The target is the regulator of nucleoside diphosphate kinase from Rubripirellula obstinata: MLPDIITMNSTIELIDLDRDESETLTLVYPDEASSAEGKLSILSPLGSELLGRRVGESVTLHLLQRETRKRVQKVAFQPERVGAFNL

The starting antibody Fv, numbered sequentially along each chain, is: VH: EVQLVESGGGVVQPGGSLRLSCVASGFTSGNHLMNWVRQAPGKGLEWVAFVVKGDILKYYAESVRGRFTISRDDSKNTVFLQMDSLRPEDTAIYYCAKAYYLDEPDSKIYIYDHWGQGTLVTVSS VL: QSALTQPASVSGSPGQSITISCTGTSSDVGNLDYVSWYRQHPGEAPKAIIFDVSKRLSGISNRFSGSKFGNTASLTISGLQAEDEADYYCAALASDFRGLFGGGTKVTVL

Modelled complex:
């Protein structure tokens, strides 16, 4: 697994390409979802599109006739790094 | 526009197997949540299973757990339902359905917003 | 018995209003979240009409409305027309995110 690839439980910084606003989300399984804590469910269109994406990649979502474009700016905390000494 | 086409239905004896396919086309938002929903003759709708894009996270109805396997090949925009150990009560039209999920403070959405025309599975001796 | 209970049938005369109930019957249903409604004419696939309890899909007549109180969601059809004769299903998610459908309600226009 490359360190810049989004996996389950990755924390992701996204930039909204239309509004130039950033947000930080953690990609989680459905039972852990919480918008107040920035935990985005894999069931969501954005969550499911983010899985497997890399830093620098963009996603376009057409949600209820609304288009949204976002770019992956940073990926932090990846499950494949759990065995690293300084985690 | 999203179009869903099911195939692979047919007549099979109890204990037999079938594999259903659902090909999605015309999508602009992706088919991130794909479901199988069945309807026995003269009966209501019964949710069977779903799978998330990436061929991960799979949920099954208790009535099919251990006998049916949902999977997907995103490179071909195809969802599969492998049905093993078929029983007469599995006789139904099987629909492929795309779902849309959103959970926000003021909105809780799970809607089957696109349906195929279904494929008939008949399990009889 | 399905986890979502609907009446087997409801009938009305043209121009009248009818209401179809959908009641969660177990702890697995939780707060009856993610409610949506589907219409199915004979020989056709289901078609979504209402989502998020009360929101109509584009192109769905404002004669269709949805609501929820407690563990019961309702679909109301006002100005009943012959084309409204169909089977209607509610759907929701279980607390463990399995899909749920009600048993269906046959609407007859008299």
């Amino acid at each position: 697994m490359l360190p810049d690839i989004i996996t389950m439980n990755s924390t992701i910084e996204l930039i909204d390409l239309d509004r130039d606003e950033s947000e930080t989300l953690t990609l989680v399984y459905p039972d852990e979802a919480s918008s107040a804590e920035g935990k985005l469910s894999i069931l969501s269109p954005l969550g499911s599109e983010l899985l497997g994406r890399r830093v620098g990649e963009s996603v376009t979502l057409h949600l209820l006739q609304r288009e949204t474009r976002k770019r992956v700016q940073k990926v932090a905390f990846q499950p494949e790094r759990v065995g690293a000494f300084n985690l | 526009e999203v179009q869903l086409v099911e195939s692979g239905g047919g007549v099979v004896q109890p204990g037999g197997s079938l594999r259903l396919s659902c090909v999605a086309s015309g999508f602009t938002s992706g088919n991130h949540l794909m479901n199988w929903v069945r309807q026995a003759p003269g009966k209501g709708l019964e949710w069977v299973a779903f799978v998330v894009k990436g061929d991960i996270l799979k949920y099954y109805a208790e009535s099919v757990r251990g006998r049916f396997t949902i999977s997907r090949d995103d490179s071909k925009n195809t969802v599969f339902l492998q049905m093993d150990s078929l029983r007469p009560e599995d006789t139904a039209i099987y629909y492929c359905a795309k779902a849309y999920y959103l959970d926000e403070p003021d909105s809780k959405i799970y809607i089957y917003d696109h349906w195929g025309q279904g494929t008939l599975v008949t399990v009889s001796s | 018995q399905s986890a979502l209970t609907q009446p087997a049938s409801v009938s009305g005369s043209p121009g009248q209003s009818i209401t179809i109930s959908c009641t969660g019957t177990s702890s697995d249903v939780g707060n009856l979240d993610y409610v949506s409604w589907y219409r199915q004419h004979p020989g056709e696939a289901p078609k979504a009409i209402i989502f998020d309890v009360s929101k109509r899909l584009s192109g769905i007549s404002n004669r269709f409305s949805g609501s929820k109180f407690g563990n019961t969601a309702s679909l109301t059809i006002s100005g009943l027309q012959a084309e409204d004769e169909a089977d209607y299903y509610c759907a929701a998610l279980a607390s463990d995110f399995r899909g749920l459908f009600g048993g269906g309600t046959k609407v007859t226009v008299l």

All structures and outcomes here are computed predictions, not measurements.

Would VH His32 to Ser, Tyr100 to Lys and Pro105 to Leu make the binder better? In CDR-H1, His32 rests on target Pro45; in CDR-H3, Tyr100 covers target Pro45, Leu63 and Leu64, and Pro105 grazes target Ser35.

Probably, yes, by a wide margin, and this mutant becomes the template for further substitutions. The pose shifts and VH Ser32 has no stable partner. VH Lys100 keeps both leucines and hydrogen-bonds to the target's His62 backbone, while VH Leu105 reaches target Leu40. Either new contact may help.

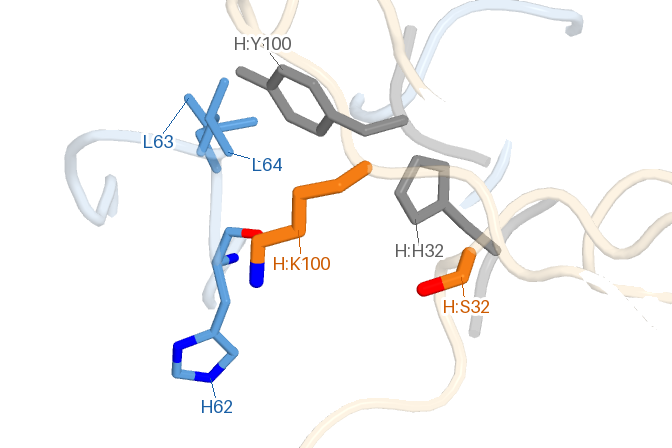
VH Tyr100 to Lys and His32 to Ser near target His62, Leu63 and Leu64, with the old binder overlaid on the new pose (old side chains gray, new orange, target blue). Only one of the repeated predictions is pictured each time, with dashes for its possible hydrogen bonds; only those that persist from model to model count as bonds in the text.

True or false: VH Asn31 to Leu, Gly54 to Ile, Leu102 to Tyr and Ser107 to Gln would boost predicted affinity? Asn31 brushes target Glu49, Gly54 has no regular partner, Leu102 meets target Gln65, and Ser107 lies against target Leu43 and Ser44.

False; predicted affinity falls sharply, and the mutant cannot be placed reliably. Every substitution adds bulk, so crowding is possible.

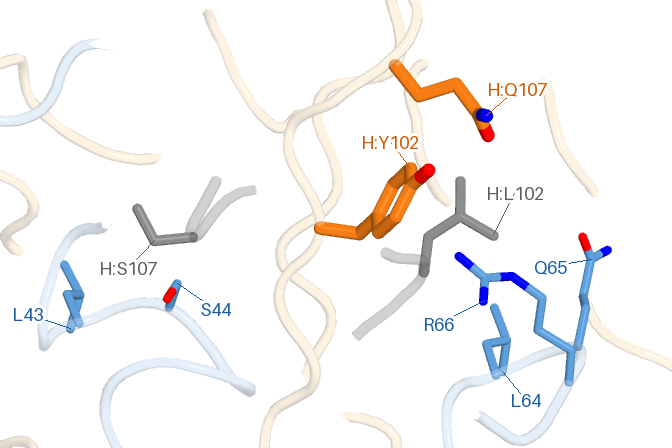
VH Leu102 to Tyr and Ser107 to Gln, overlaid on the earlier pose near target Leu43, Ser44 and Leu64 to Arg66.

If VH Asn31 to Pro, Lys100 to Tyr, Leu105 to Pro and Ser107 to Lys went in, would the complex be more or less stable? These replace the light touch on target Glu49 and the contacts with target His62 to Leu64, Leu40, Leu43 and Ser44.

Much less stable, in the prediction. The pose shifts, VH Pro31 and Lys107 find no lasting partners, and the two reversions give up target Leu40 and the His62 hydrogen bond, plausibly undoing the earlier gain.

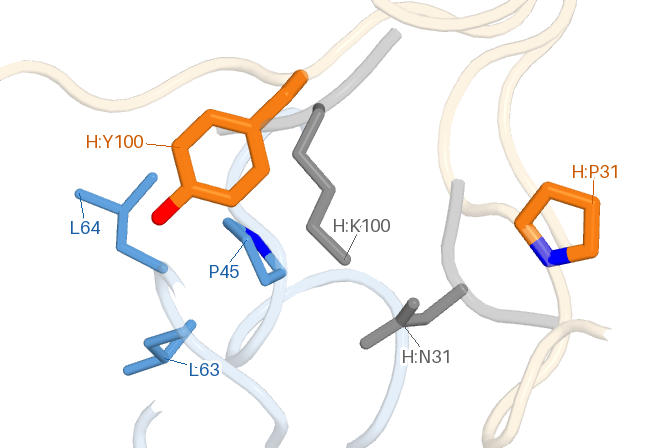
VH Lys100 to Tyr and Asn31 to Pro near target Pro45, Leu63 and Leu64, with the old binder overlaid on the new pose.

Say we engineered in VH Asn31 to Phe, VH Gly54 to Phe and VL Ser95 to Lys. Of the old residues, only Asn31 reaches the target, lightly, at Glu49. Gain, loss, or no real change in predicted binding?

A large predicted gain, giving a new template. VH Phe54, in CDR-H2, settles against target Leu51 and Gly52, while the other two add no direct contact. VH Ser32 now engages target Ser48, though VH Lys100 loses its hydrogen bond. A flat ring covering nonpolar surface is a likely contributor.

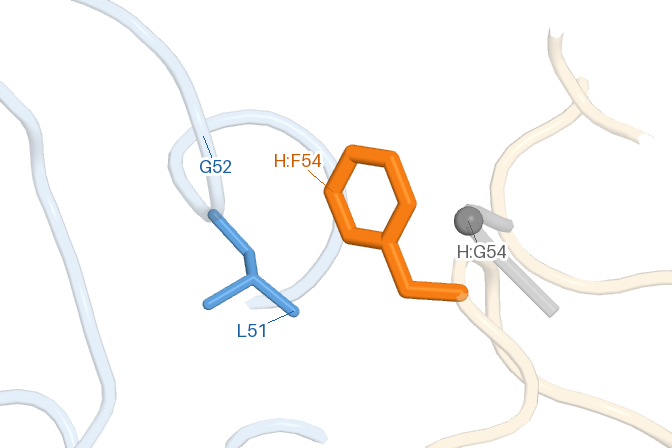
VH Gly54 to Phe beside target Leu51 and Gly52.

Would VH Tyr101 to Val, Glu104 to Leu and Ser107 to Ile improve the binder? Tyr101 contacts target Pro45 and the Leu64 backbone, and Ser107 skims target Leu43 and Pro45. Glu104 hydrogen-bonds backbone to backbone with target Leu46 and forms salt bridges with target Arg66 and Lys70.

Probably not; it looks far worse, with no dependable pose. Leucine cannot pair with those positive charges, which may be part of the cost.

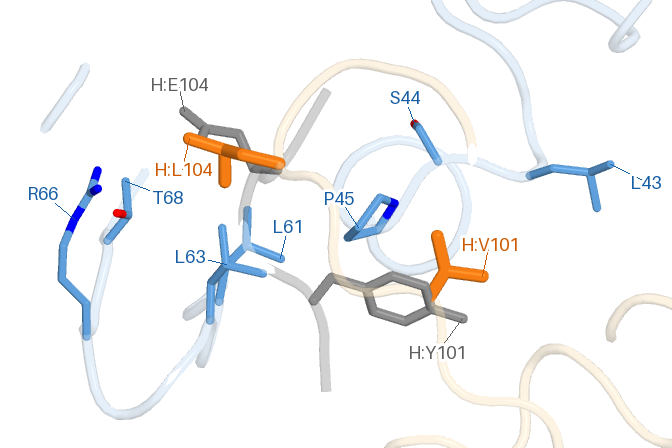
VH Glu104 to Leu and Tyr101 to Val near target residues including Pro45, Leu63 and Arg66.

True or false: VH Thr28 to Asn, Lys53 to Gln and Glu104 to Leu would raise predicted affinity? Thr28 grazes target His62, Lys53 hydrogen-bonds to the backbone of target Ser48, Glu49 and Leu51, and Glu104 holds its salt bridges.

False; predicted affinity drops steeply, and the placement is again uncertain. The shared loss of VH Glu104 makes it a suspect, though glutamine may also be a poor stand-in for the lysine.

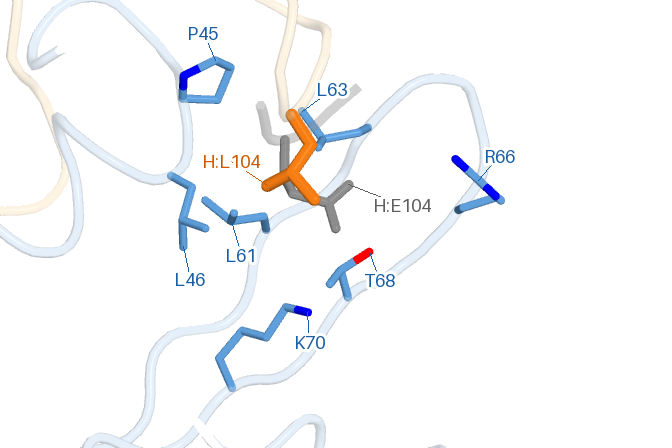
VH Glu104 to Leu near target residues including Leu46, Arg66 and Lys70.

With VH Leu102 to Glu, VH Ile111 to Val, VL Phe51 to Asn and VL Gly99 to Pro, would the complex be more or less stable? Leu102 and the framework residue Phe51 contact target Leu64 and Gln65, Ile111 meets target Leu64, and Gly99 has no settled contact.

More stable, as modelled, and this becomes the template. VH Val111 and VL Asn51 still touch target Leu64, and VL Pro99 has no partner. VH Glu102 only skims target Leu63 to Arg66. An acid near that arginine may be favorable, but the contacts do not clearly explain the gain.

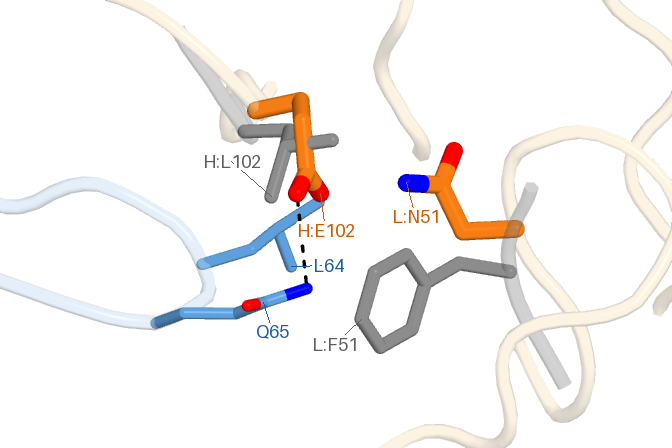
VH Leu102 to Glu and VL Phe51 to Asn beside target Leu64 and Gln65.

Suppose we introduced VH Ile56 to Leu, VH Leu105 to Ser and VL Phe97 to Tyr. Ile56 sits against target Met8 and Leu51, Leu105 against target Leu40, and Phe97 against target Pro30 and Leu43. Is binding predicted to gain, lose or hold?

A heavy predicted loss, without a trustworthy pose. Two substitutions bring hydroxyls to nonpolar contacts and the other reshapes one, so any could be responsible.

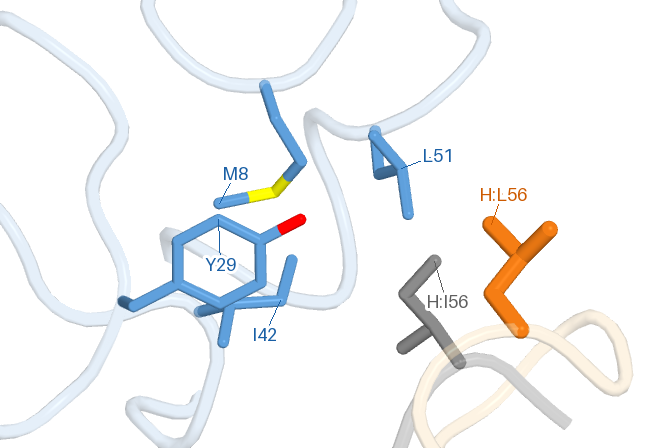
VH Ile56 to Leu near target Met8, Tyr29, Ile42 and Leu51.

Would VH Lys53 to Ser, Glu102 to Leu and Ser107 to Asn make a better binder? Lys53 bonds to the target backbone around Glu49, Glu102 lies loosely by target Leu63 to Arg66, and Ser107 meets target Leu43 and Ser44.

Probably not; it looks much worse. VH Leu102 regains target Gln65 and VH Asn107 keeps only target Leu43. VH Ser53 makes none of the lysine's hydrogen bonds, presumably because it is too short.

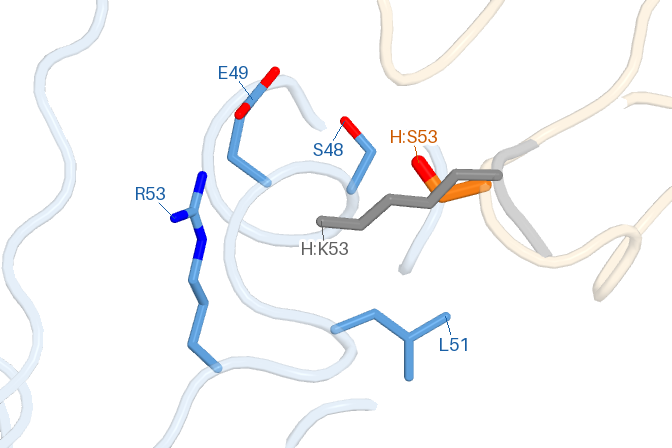
VH Lys53 to Ser near target Ser48, Glu49, Leu51 and Arg53.

True or false: VH Ser32 to Asp, Asp103 to Glu and Ser107 to Gly, with VL Leu57 to Met, would increase predicted affinity? Ser32 contacts target Ser48 and hydrogen-bonds to target Glu49, and Asp103 pairs with target Arg66. Ser107 adjoins target Leu43 and Ser44, while Leu57 brushes target Leu64.

False; predicted affinity goes far down. VH Glu103 keeps the salt bridge and VL Met57 meets target Leu64 more fully, but VH Gly107 loosens its hold. VH Asp32 loses its contacts, perhaps repelled by target Glu49.

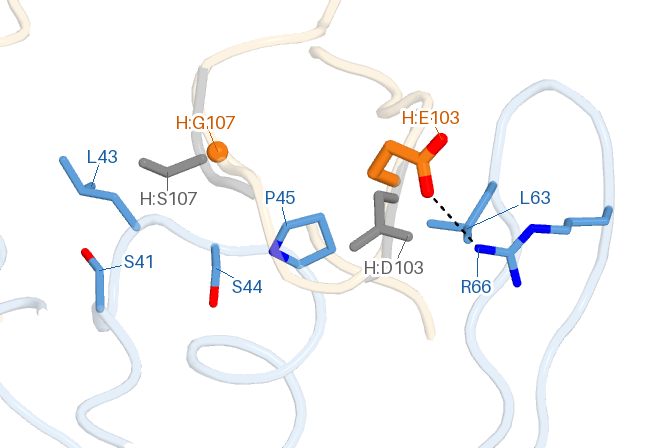
VH Asp103 to Glu and Ser107 to Gly near target residues including Leu43, Ser44 and Arg66.

If VH Lys100 to His, Glu102 to Tyr and Leu105 to Gly went in, would stability rise or fall? Lys100 runs along target His62 to Leu64, Glu102 skims target Leu63 to Arg66, and Leu105 covers target Leu40.

Modelled stability falls greatly. The pose shifts: VH Tyr102 meets target Leu63, but VH His100 makes only glancing contact and VH Gly105 nothing lasting. Losing the reach of lysine and leucine probably matters.

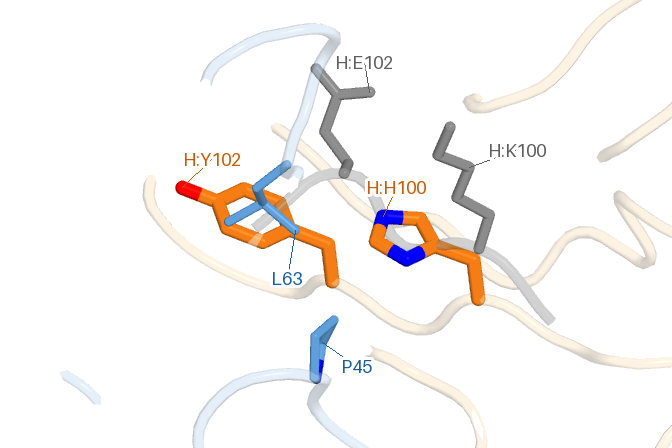
VH Lys100 to His and Glu102 to Tyr near target Pro45 and Leu63, with the old binder overlaid on the new pose.

Say we made VH Ser32 to Ala, VH Asp106 to Ala and VL Asn51 to Arg. Ser32 engages target Ser48 and Glu49, Asp106 grazes target Ser44 and Pro45, and Asn51 touches target Leu64. Gain, loss, or no real change in predicted binding?

A large predicted loss. The contacts persist except for the hydrogen bond to target Glu49, which alanine's side chain cannot make. That may contribute, though it hardly explains so big a drop.

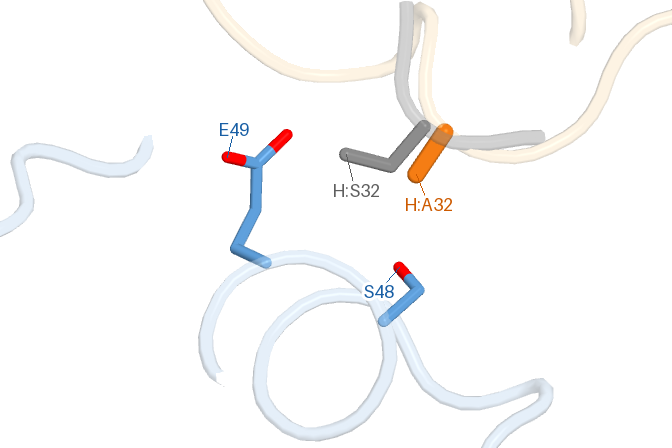
VH Ser32 to Ala beside target Ser48 and Glu49.

Would VH Leu33 to Trp, Tyr59 to Leu and Leu105 to Trp improve the design? Leu33 contacts target Leu43, Tyr59 brushes target Pro30, and Leu105 meets target Leu40.

Probably not; it looks worse. VH Trp33 keeps target Leu43, VH Leu59 grazes target Phe85, and VH Trp105 spreads across target Leu25, Ser35 and Gly38 to Leu40. However, VH Glu104 stops nestling against target Leu63 and Lys70, so the large ring may gain surface at its neighbor's expense.

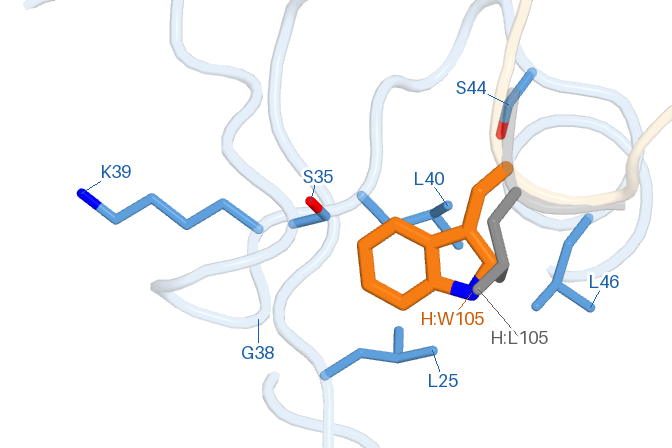
VH Leu105 to Trp among target residues including Leu25, Ser35, Lys39 and Leu40.

True or false: VH Glu102 to Leu, Glu104 to Asp and Ser107 to Lys would strengthen predicted binding? Glu102 lies near target Arg66 and Ser107 against target Leu43 and Ser44. Glu104 fits among target Leu46, Leu63 and Thr68 while pairing with target Arg66 and Lys70.

False; predicted binding weakens greatly, and no convincing pose emerges. Aspartate keeps the charge but may lack the reach, although both accompanying substitutions also appeared in earlier losses.

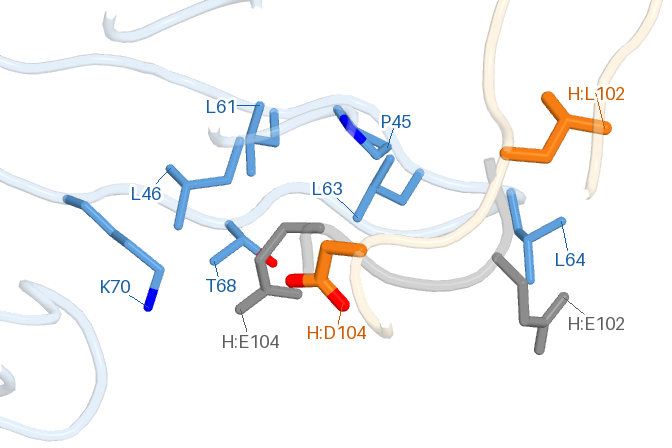
VH Glu104 to Asp and Glu102 to Leu near target residues including Leu46, Leu63, Thr68 and Lys70.

With VH Phe50 to Thr, Ile56 to Val, Tyr59 to Met and Leu105 to Ala, would the complex be more or less stable? Phe50 contacts target Leu43, Ile56 target Met8 and Leu51, and Leu105 target Leu40, while Tyr59 skims target Pro30.

Far less stable, by prediction, with an unresolved pose. Each side chain shrinks, which probably removes nonpolar contact.

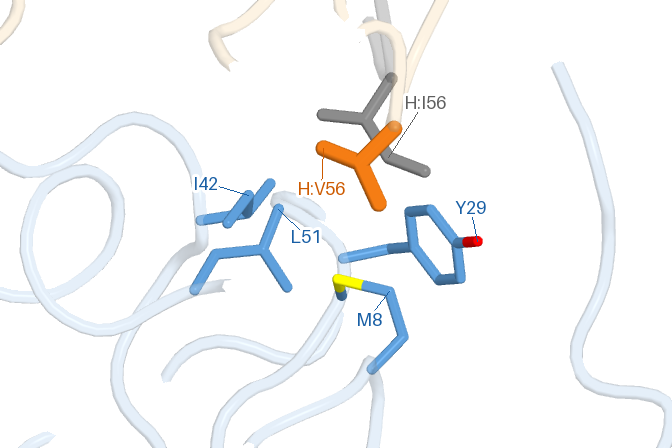
VH Ile56 to Val near target Met8, Tyr29, Ile42 and Leu51.

The best design is the template formed by the first, fourth and seventh mutants. It has a confidently modelled interface and is predicted to be far better than the start: VH: EVQLVESGGGVVQPGGSLRLSCVASGFTSGFSLMNWVRQAPGKGLEWVAFVVKFDILKYYAESVRGRFTISRDDSKNTVFLQMDSLRPEDTAIYYCAKAKYEDELDSKIYVYDHWGQGTLVTVSS VL: QSALTQPASVSGSPGQSITISCTGTSSDVGNLDYVSWYRQHPGEAPKAIINDVSKRLSGISNRFSGSKFGNTASLTISGLQAEDEADYYCAALAKDFRPLFGGGTKVTVL

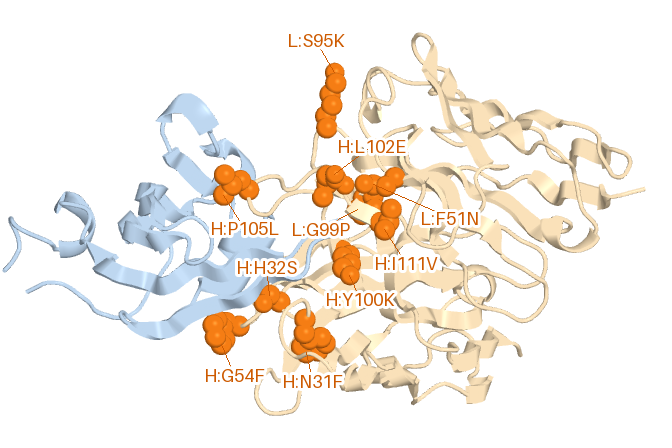
The final complex, with the target pale blue, the binder pale orange and side chains that differ from the start as orange spheres.

Because substitutions always come in groups, preferences at single positions remain inferences. The predictions favor an acidic CDR-H3 facing target Arg66 and Lys70, with VH Glu104 and Asp103 forming salt bridges and Glu102 nearby. They favor a long VH Lys100 along target His62 to Leu64 and a midsized hydrophobic VH Leu105 on target Leu40.

Around target Ser48 and Glu49, they favor hydrogen-bond donors, VH Ser32 and Lys53. Nonpolar surfaces appear to want nonpolar cover: VH Phe54 and Ile56 at target Leu51, VH Tyr101 at target Pro45, and VH Leu33, Phe50, Leu57 and VL Phe97 around target Leu43.

The predictions argue against neutralizing or shortening VH Glu104, placing an acid beside target Glu49, trimming the hydrophobic contacts at VH Phe50, Ile56 and Leu105, and replacing the small VH Ser107.